# Side-chain swaps in a nanobody directed at a ladybird CYTH domain

The target was a CYTH domain-containing protein from Coccinellidae, with this sequence: MRNVEIKALIRNPHEVNRKLNELGLGPPTLINQHDEFYNIPHGRLKLRSFEDNSGELIYYERSDSEGPKLSSFNKASLCAESREDMSKVLKRALGLYGEVKKSRHLYILGQTRIHIDFVEGLGNYLELEVVLEQDQSVEEGEKVANSVISQLNIDRNDFVATAYVDLLAKKSKFVE

The starting binder was a 112-residue nanobody (VHH): EVQLVESGGGLVQAGGSLRLSCVASGITLRNRVLAWYRQPPGNERDWVATIYRTSTNYADSVKGRFTVSRDNAKNTLYLQMNSLEPEDTATYYCWDYDDNIWGQGTLVTVSS

Folding the sequences together gives this model.
């Protein structure tokens, strides 16, 4: 799967919600997520837990840029027993880098997935994912992403290249 | 191999009903965000409905007439379409948000 992604801090959730309403997208889909991240030498490895105790093991890579970026991933589904055992194995073998718990509101606008996230320990963030069609260039996807950013009135100075788990790690090192 | 296969399309009179099915293989639909889209002749693909667990959302044009549902035991997504109008004529696609997988589509034609 090929996505062009942007992440940004939301400074004014009320204004962003108003802009979303102006787009006429209807009520969002609420998705609660709990991710455990493990120490690995390259890329990201996380175990996502669902409410029925099942999960997914996800490996992915992302560019370091703060703007639109391409990502790729591989997933393995786990039943509840396998997820629990996998968590124990990975924690012992690799160590737990960090955890992310978030409440995600998903809106769909054409090929764009608009995520309004409340991240425990961090606050409110926007994550856009423009899902590229088979023959669509990255540059075309970046134009779509930037158009949505403009419609939501998001300042490019608020773009974040850093994953939530890394933002949480930085915050825990520097008591504020 | 991951596939989504729609069925149940066809020709129906205005005011009629159809139920579309989308059978998944190679993935389990449980815990996934799933959607229906439609592409009217000569137009872009439009969002119709989304389902995640028990939460459902609908485009304004279909609210009260269409119902999306999922049977996890059969690994199948459904779209119940009632009170069909000629404007509902389109190719209907199922879509898996998590892995960005599309079905091949099933044609629905609503005649007056």
């Amino acid at each position: 799967m090929r996505n062009v992604e942007i992440k940004a801090l939301i400074r004014n959730p009320h204004e962003v919600n108003r802009k979303l309403n102006e787009l006429g997208l209807g009520p969002p889909t609420l998705i609660n997520q709990h991710d455990e991240f493990y120490n690995i030498p390259h890329g990201r490895l996380k175990l996502r837990s669902f409410e029925d105790n099942s999960g997914e093991l996800i490996y992915y890579e992302r560019s370091d840029s703060e703007g639109p970026k391409l990502s790729s991933f591989n997933k393995a589904s786990l039943c509840a027993e396998s997820r629990e055992d996998m968590s124990k194995v990975l924690k012992r073998a690799l160590g737990l880098y960090g955890e992310v718990k978030k409440s995600r509101h998903l809106y769909i606008l054409g090929q764009t997935r608009i995520h309004i996230d409340f991240v425990e320990g961090l606050g409110n963030y926007l994550e856009l994912e423009v899902v590229l069609e088979q023959d669509q260039s990255v540059e075309e996807g970046e134009k779509v992403a930037n158009s949505v950013i403009s419609q939501l009135n998001i300042d490019r100075n608020d773009f974040v290249a850093t994953a939530y788990v890394d933002l949480l790690a930085k915050k825990s090192k520097f008591v504020e | 191999e991951v596939q989504l296969v729609e069925s149940g399309g066809g020709l129906v009179q205005a005011g009629g009903s159809l139920r579309l099915s989308c059978v998944a293989s190679g993935i389990t639909l449980r815990n996934r965000v799933l959607a229906w889209y439609r592409q009217p002749p000569g137009n872009e693909r439009d969002w119709v409905a989304t389902i995640y667990r028990t939460s459902t959302n609908y485009a304004d044009s279909v609210k009260g007439r269409f119902t999306v549902s999922r049977d996890n035991a059969k690994n199948t997504l459904y779209l119940q379409m009632n009170s069909l109008e000629p404007e509902d004529t389109a190719t209907y696609y199922c879509w898996d948000y998590d892995d960005n997988i599309w079905g091949q589509g099933t044609l629905v034609t609503v005649s007056s």

The modelled site lay mostly on the target's strands, where Ile31, Phe50 and Leu106 offered nonpolar surface. Acidic Glu51, Asp52 and Glu56 faced the binder's CDR1 and CDR2, while Lys75, Arg113 and His115 faced CDR3. Residues are numbered sequentially along each chain, not by an antibody scheme.

All structures and changes in binding described here were computed, not measured. Each step made one or more swaps in the incumbent, the best design up to that point, and was judged against it.

## 1. Y97K

The binder's Tyr97, in CDR3, packed against the target's Leu106 and Arg113, hydrogen-bonding to His115 and, through its backbone, to Arg113. For Y97K, the predicted call was no real difference, and the starting design remained the incumbent. Lysine packed on Leu106 and His115 and kept the His115 bond, although it sat near the like charge of the target's Arg104. A long side chain with a polar tip could apparently do much of the tyrosine's work.

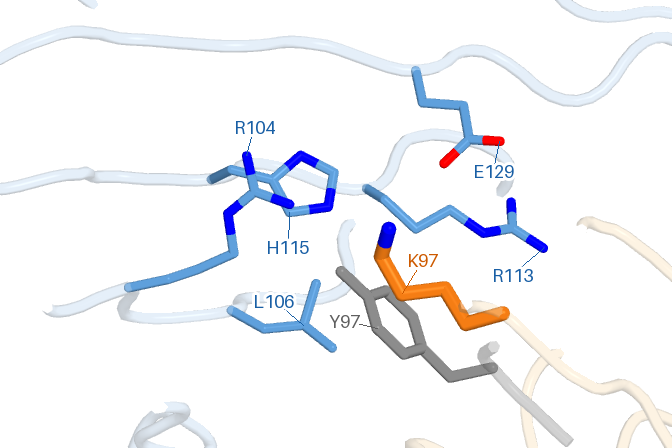
Y97K beside target Arg104, Leu106, Arg113 and His115, with the old side chain gray, the new one orange and target residues blue. These views use one predicted model apiece and draw its polar contacts as dashes; the text goes by what most predictions agree on, which may be fewer bonds.

## 2. V33A/Y97L

The binder's Val33, in CDR1, rested on the target's Ile31 and Leu106, the latter shared with Tyr97. After V33A/Y97L, the predicted affinity was far lower, and no reliable pose emerged. Alanine offers less nonpolar surface and leucine cannot hydrogen-bond to His115, so either swap could have been responsible.

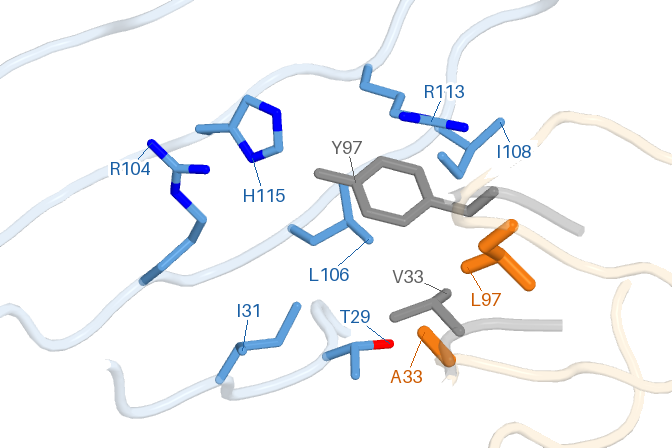
V33A/Y97L near target Ile31, Leu106, Arg113 and His115.

## 3. R30K/N57F

The binder's Arg30, in CDR1, formed a salt bridge with the target's Asp52. Asn57, in CDR2, lay against target Pro27 and hydrogen-bonded to Thr29 and the backbone of Pro27 and Pro28. Swapping in R30K/N57F gave a weaker predicted binder, whose placement was uncertain. Lysine retains the charge, whereas phenylalanine cannot make the amide's bonds, which made N57F the likelier but unproven cause.

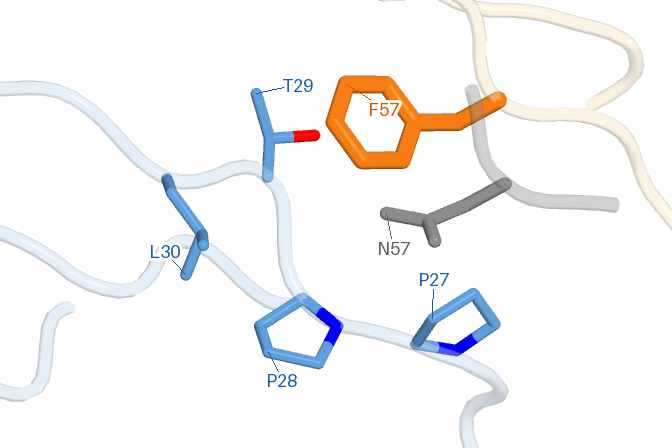
The N57F swap beside target Pro27, Pro28, Thr29 and Leu30.

## 4. D98I

The binder's Asp98, in CDR3, sat close to the like charge of the target's Glu56. The computed verdict on D98I was much worse, with no dependable pose. Removing a repulsion might have been expected to help, so the contacts did not explain this. A branched, nonpolar residue may have suited neither the loop's shape nor its charged surroundings.

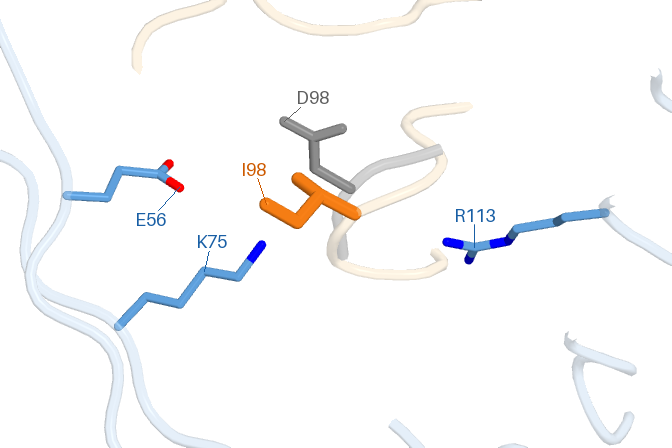
D98I laid onto the earlier pose, near target Glu56, Lys75 and Arg113.

## 5. Y52S/Y97R

The binder's Tyr52, in CDR2, covered the target's Thr29, Leu30 and Ile31, while Tyr97 engaged Leu106, Arg113 and His115. With Y52S/Y97R, the modelled affinity fell sharply and the complex could not be placed with confidence. Serine is too small to cover that strand, and arginine would add charge near the target's Arg113. Since lysine had been tolerated at 97, positive charge alone seemed an insufficient explanation.

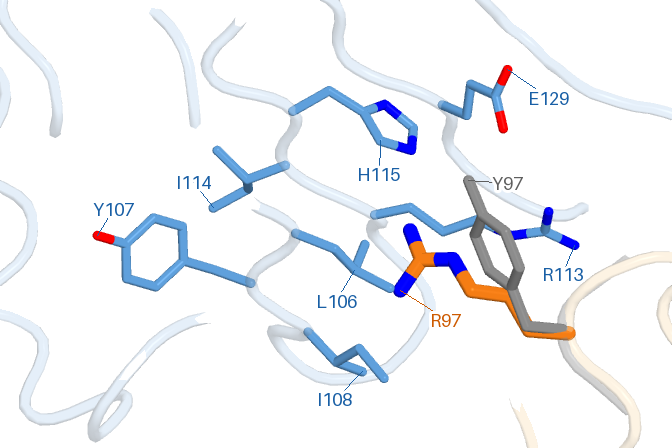
The Y97R swap laid onto the earlier pose, among target Leu106, Arg113, His115 and Glu129.

## 6. R32Y

The binder's Arg32, in CDR1, made a salt bridge with the target's Glu56. Swapping in R32Y produced a stronger predicted binder, which became the incumbent. Tyrosine packed against Glu56 and hydrogen-bonded to both it and the target's Lys75, while binder Val2 and Asp99 gained contact with target Phe73. A hydroxyl can both donate and accept hydrogen bonds, so it probably suited this acid–base pair better than a purely positive group.

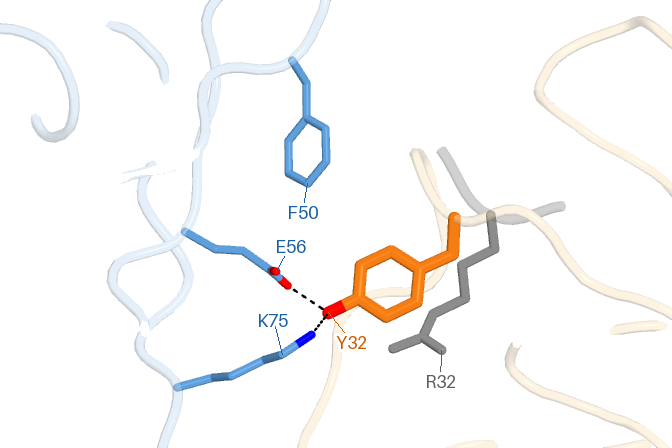
R32Y beside target Phe50, Glu56 and Lys75.

## 7. V33W/Y52I

In the new incumbent, Val33 touched the target's Ile31, and Tyr52 still lay across Thr29, Leu30 and Ile31. V33W/Y52I was predicted to be far worse and yielded no trustworthy pose. Tryptophan may have overfilled a small space, or isoleucine may have been a poor substitute for a flat ring; the pairing left this unresolved.

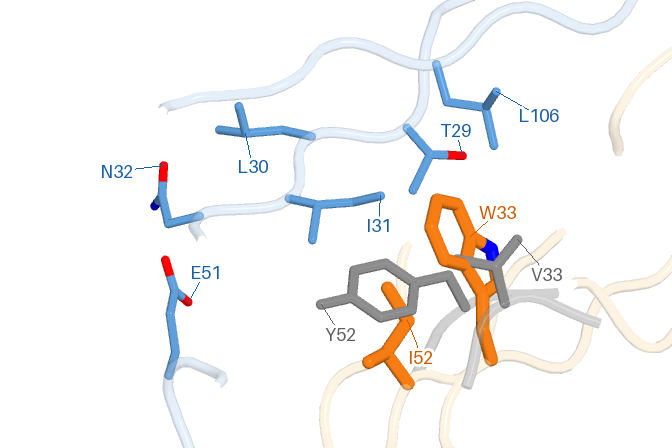
V33W/Y52I near target Thr29, Leu30, Ile31 and Leu106.

## 8. Y32G

The binder's Tyr32 leaned on the target's Glu56 and linked it to Lys75. After Y32G, the computed affinity was much lower. Glycine made no lasting contact, binder Asn31 lost its bond to target Asp52, and binder Arg53 stopped packing on Glu51. A new contact between framework Tyr37 and target Ile108 did not compensate. The tyrosine may therefore have steadied its neighbours as well as making bonds of its own.

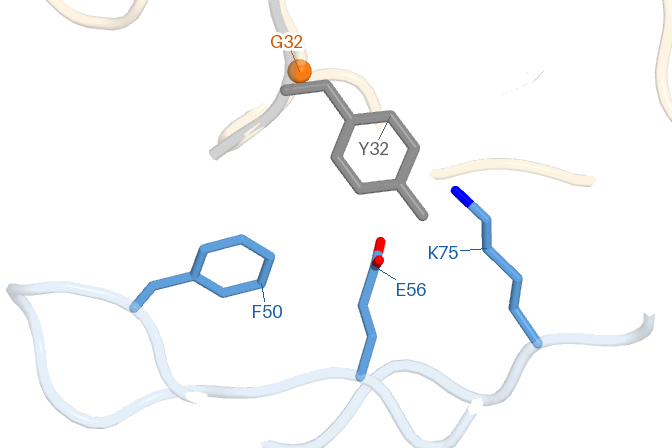
Y32G beside target Phe50, Glu56 and Lys75.

## 9. R53W/Y97I

The binder's Arg53, in CDR2, packed against the target's Glu51 and formed a salt bridge with it. Tyr97 by now touched target Ile31, Leu106, Arg113 and His115, hydrogen-bonding to Arg104 and His115. Swapping in R53W/Y97I weakened predicted binding.

Tryptophan lay on Glu51 and Asp52 without a salt bridge. Isoleucine packed on Leu106 and Arg113, with a backbone bond to the latter, but lacked the bonds to Arg104 and His115. Binder Trp95 gained contact with target Val131, while Asn31 lost its bonds to target Asp52 and Ser54. Nonpolar packing apparently failed to repay the polar losses, though neither swap could be singled out.

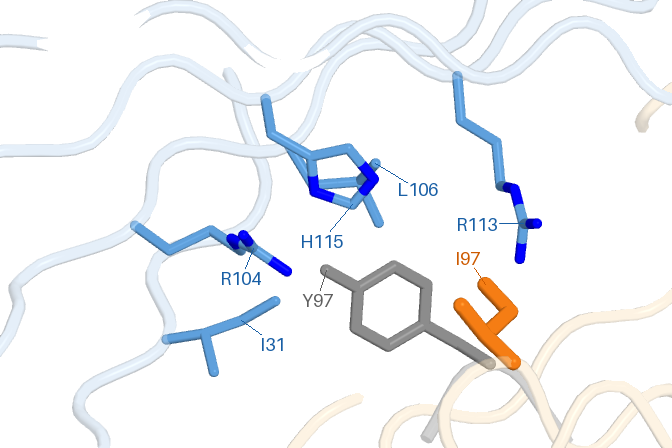
The Y97I swap among target Ile31, Arg104, Leu106, Arg113 and His115.

## 10. D99E/N100L

In CDR3, the binder's Asp99 touched the target's Phe73 and formed a salt bridge with Lys75, while Asn100 hydrogen-bonded to target Asn3. The predicted call on D99E/N100L was far worse, and the model found no convincing pose. Glutamate keeps the charge but moves it outward, and leucine removes the polar group altogether. Either could have disturbed the loop.

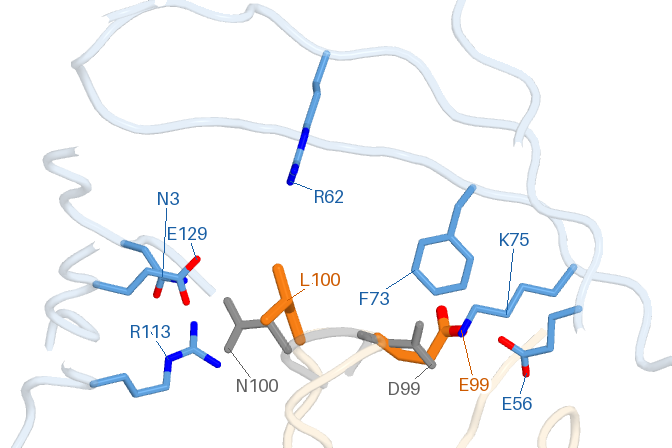
D99E/N100L laid onto the earlier pose, near target Asn3, Phe73, Lys75 and Arg113.

## 11. N100L

This step changed only the binder's Asn100, the partner of the target's Asn3. After N100L, the predicted affinity was far lower, again without a settled pose. Leucine resembles asparagine in size, so lost polarity was the likely cause. This swap alone could account for the previous result, leaving the effect of D99E unknown.

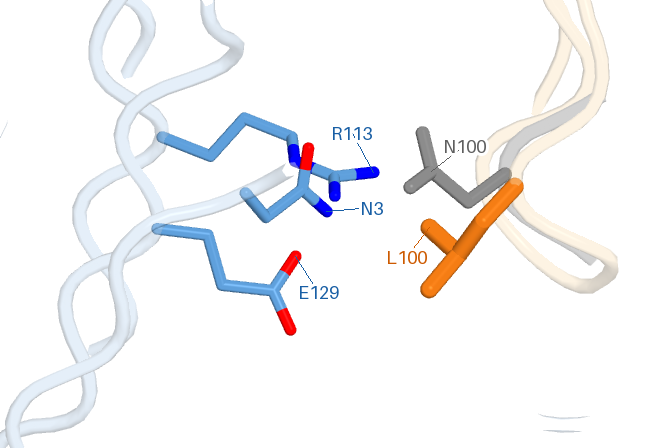
N100L laid onto the earlier pose, near target Asn3, Arg113 and Glu129.

## 12. Y32I

Y32I replaced the binder tyrosine that bridged the target's Glu56 and Lys75. It left a much weaker binder in the model. Isoleucine held no consistent contact, binder Val2 and Asp99 came away from target Phe73, and framework Trp47 left target Ile108. Taken with the arginine and glycine results, this suggested that the position needed reach and a polar tip, and that nonpolar bulk was not enough.

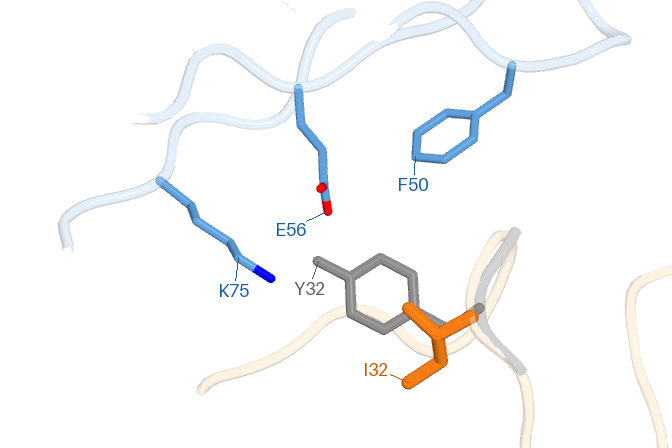
Y32I beside target Phe50, Glu56 and Lys75.

## 13. Y52L/D98L

The binder's Tyr52 spanned the target's Thr29 to Ile31, whereas Asp98 now only grazed target Arg48. Y52L/D98L was computed to be much worse, with no credible pose. An aliphatic residue at 98 had already been costly by itself in step 4, so the loss could not be assigned to the missing ring at 52.

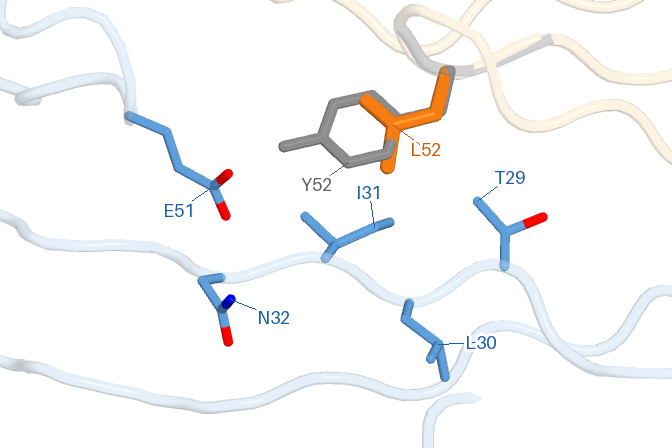
The Y52L swap laid onto the earlier pose, beside target Thr29, Leu30 and Ile31.

## 14. D98N/N100D

The binder's Asp98 lay at the fringe of the target's Arg48, and Asn100 bonded to target Asn3. After D98N/N100D, which shifted a negative charge along CDR3, the predicted affinity was higher, and this design became the incumbent, with R32Y retained.

Asp100 kept the Asn3 bond and added a salt bridge to the target's Arg113, although Tyr97 stopped packing on that arginine. Asn98 merely brushed target Phe50. The charge had plausibly moved to where it had a partner, but neither swap was tested alone.

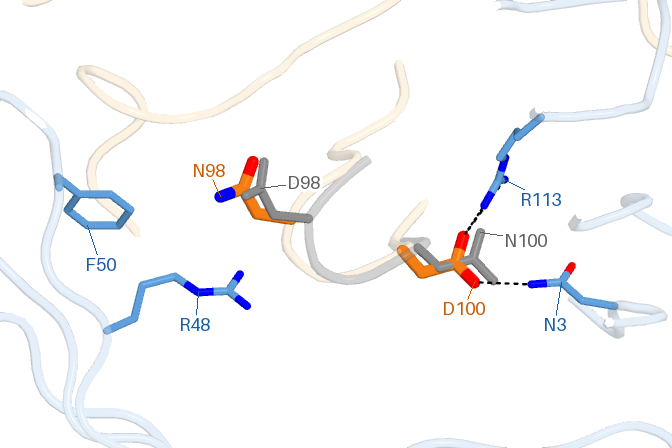
D98N/N100D with target Asn3, Arg48, Phe50 and Arg113.

## 15. N57L

The binder's Asn57 hydrogen-bonded to the target's Thr29 and the backbone of Pro27. Swapping in N57L gave a far weaker predicted binder. The pose shifted and leucine settled on target Phe118, while Asp99 left target Phe73 and Asp100 lost both Asn3 and Arg113. Consistent with step 3, the amide seemed to fix the binder's position in a way that nonpolar residues could not.

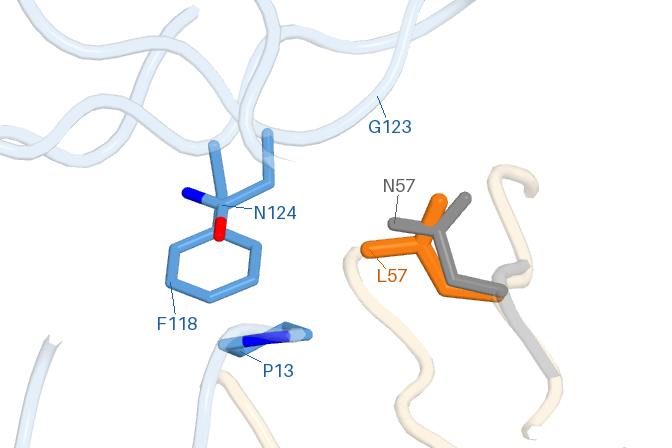
N57L with the old binder laid onto the new pose, near target Pro13, Phe118, Gly123 and Asn124.

## 16. V33T

The binder's Val33 sat against the target's Ile31. For V33T, the modelled call was far worse, and no firm pose was obtained. Threonine has nearly the shape of valine but exchanges a methyl for a hydroxyl, which probably found no partner on this nonpolar patch. The earlier paired swaps to alanine and tryptophan were compatible with a need for matching size too.

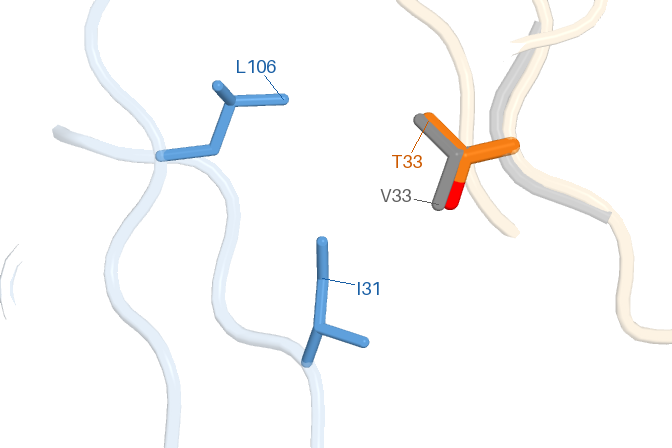
V33T laid onto the earlier pose, beside target Ile31 and Leu106.

## 17. D99N/D100Y

The binder's Asp99 touched the target's Phe73 and paired with Lys75, while Asp100 engaged Asn3 and Arg113. After D99N/D100Y, the computed affinity dropped steeply. Asn99 kept Phe73 but held Lys75 by a hydrogen bond only. Tyr100 packed on target Glu129 in place of the former partners, and Tyr97 lost target Ile31. Removing both salt bridges was the likely cost, though their shares were unknown.

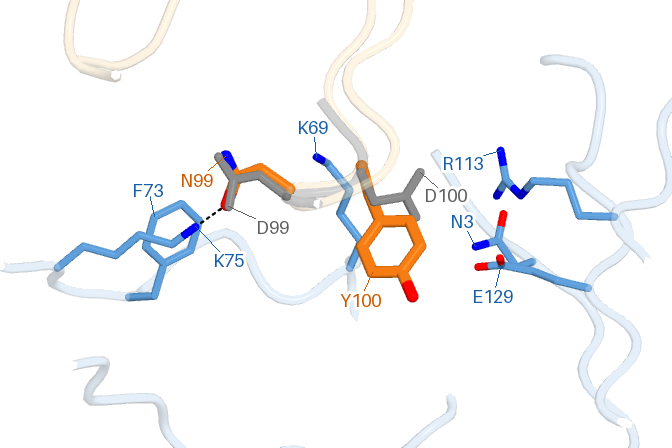
D99N/D100Y with target Asn3, Phe73, Lys75, Arg113 and Glu129.

## 18. Y97F

The binder's Tyr97 packed on the target's Ile31, Leu106 and His115 and hydrogen-bonded to Arg104 and His115. Swapping in Y97F, which removed only the hydroxyl, left a much weaker predicted binder with no well-defined pose. The polar tip therefore appeared to matter more than the ring. This agreed with the tolerance of lysine, which had kept the His115 bond in the starting design, and with the losses in pairs containing leucine or isoleucine. The arginine result remained confounded by Y52S.

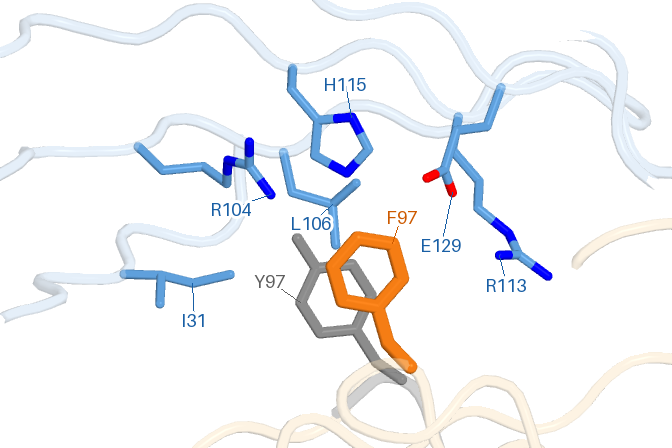
Y97F laid onto the earlier pose, among target Ile31, Arg104, Leu106 and His115.

## The resulting design and what the target favored

The best design overall came from step 14 and carried R32Y/D98N/N100D: EVQLVESGGGLVQAGGSLRLSCVASGITLRNYVLAWYRQPPGNERDWVATIYRTSTNYADSVKGRFTVSRDNAKNTLYLQMNSLEPEDTATYYCWDYNDDIWGQGTLVTVSS

It was predicted to bind far better than the starting nanobody, although its modelled interface was only moderately certain.

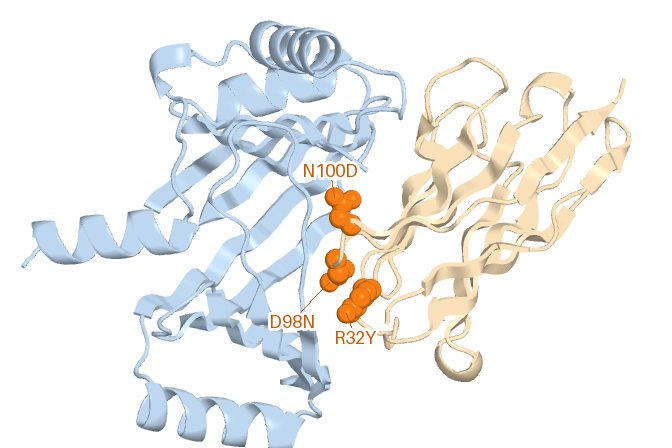
The final complex, with the target pale blue, the binder pale orange and the side chains changed from the start as orange spheres.

The predictions favored an interface carried by side chains that both packed and hydrogen-bonded. Binder position 32 did best with tyrosine, bridging the target's Glu56 and Lys75. Position 97 needed a long residue with a polar tip able to reach target His115. Asn57 was preferred against the target's Pro27 and Thr29, and a compact, nonpolar Val33 against Ile31. The binder's Tyr52, on target Thr29 to Ile31, and Arg53, on Glu51, also seemed worth keeping, though they were changed only in pairs.

In CDR3, the predictions favored aspartates at 99 and 100, facing the target's Lys75 and Arg113, alongside a small polar residue at 98. They argued against nonpolar replacements at 32, 57, 97, 98 and 100, and against a hydroxyl at 33. On this target, hydrophobic surface was a poor predicted substitute for a well-placed polar group.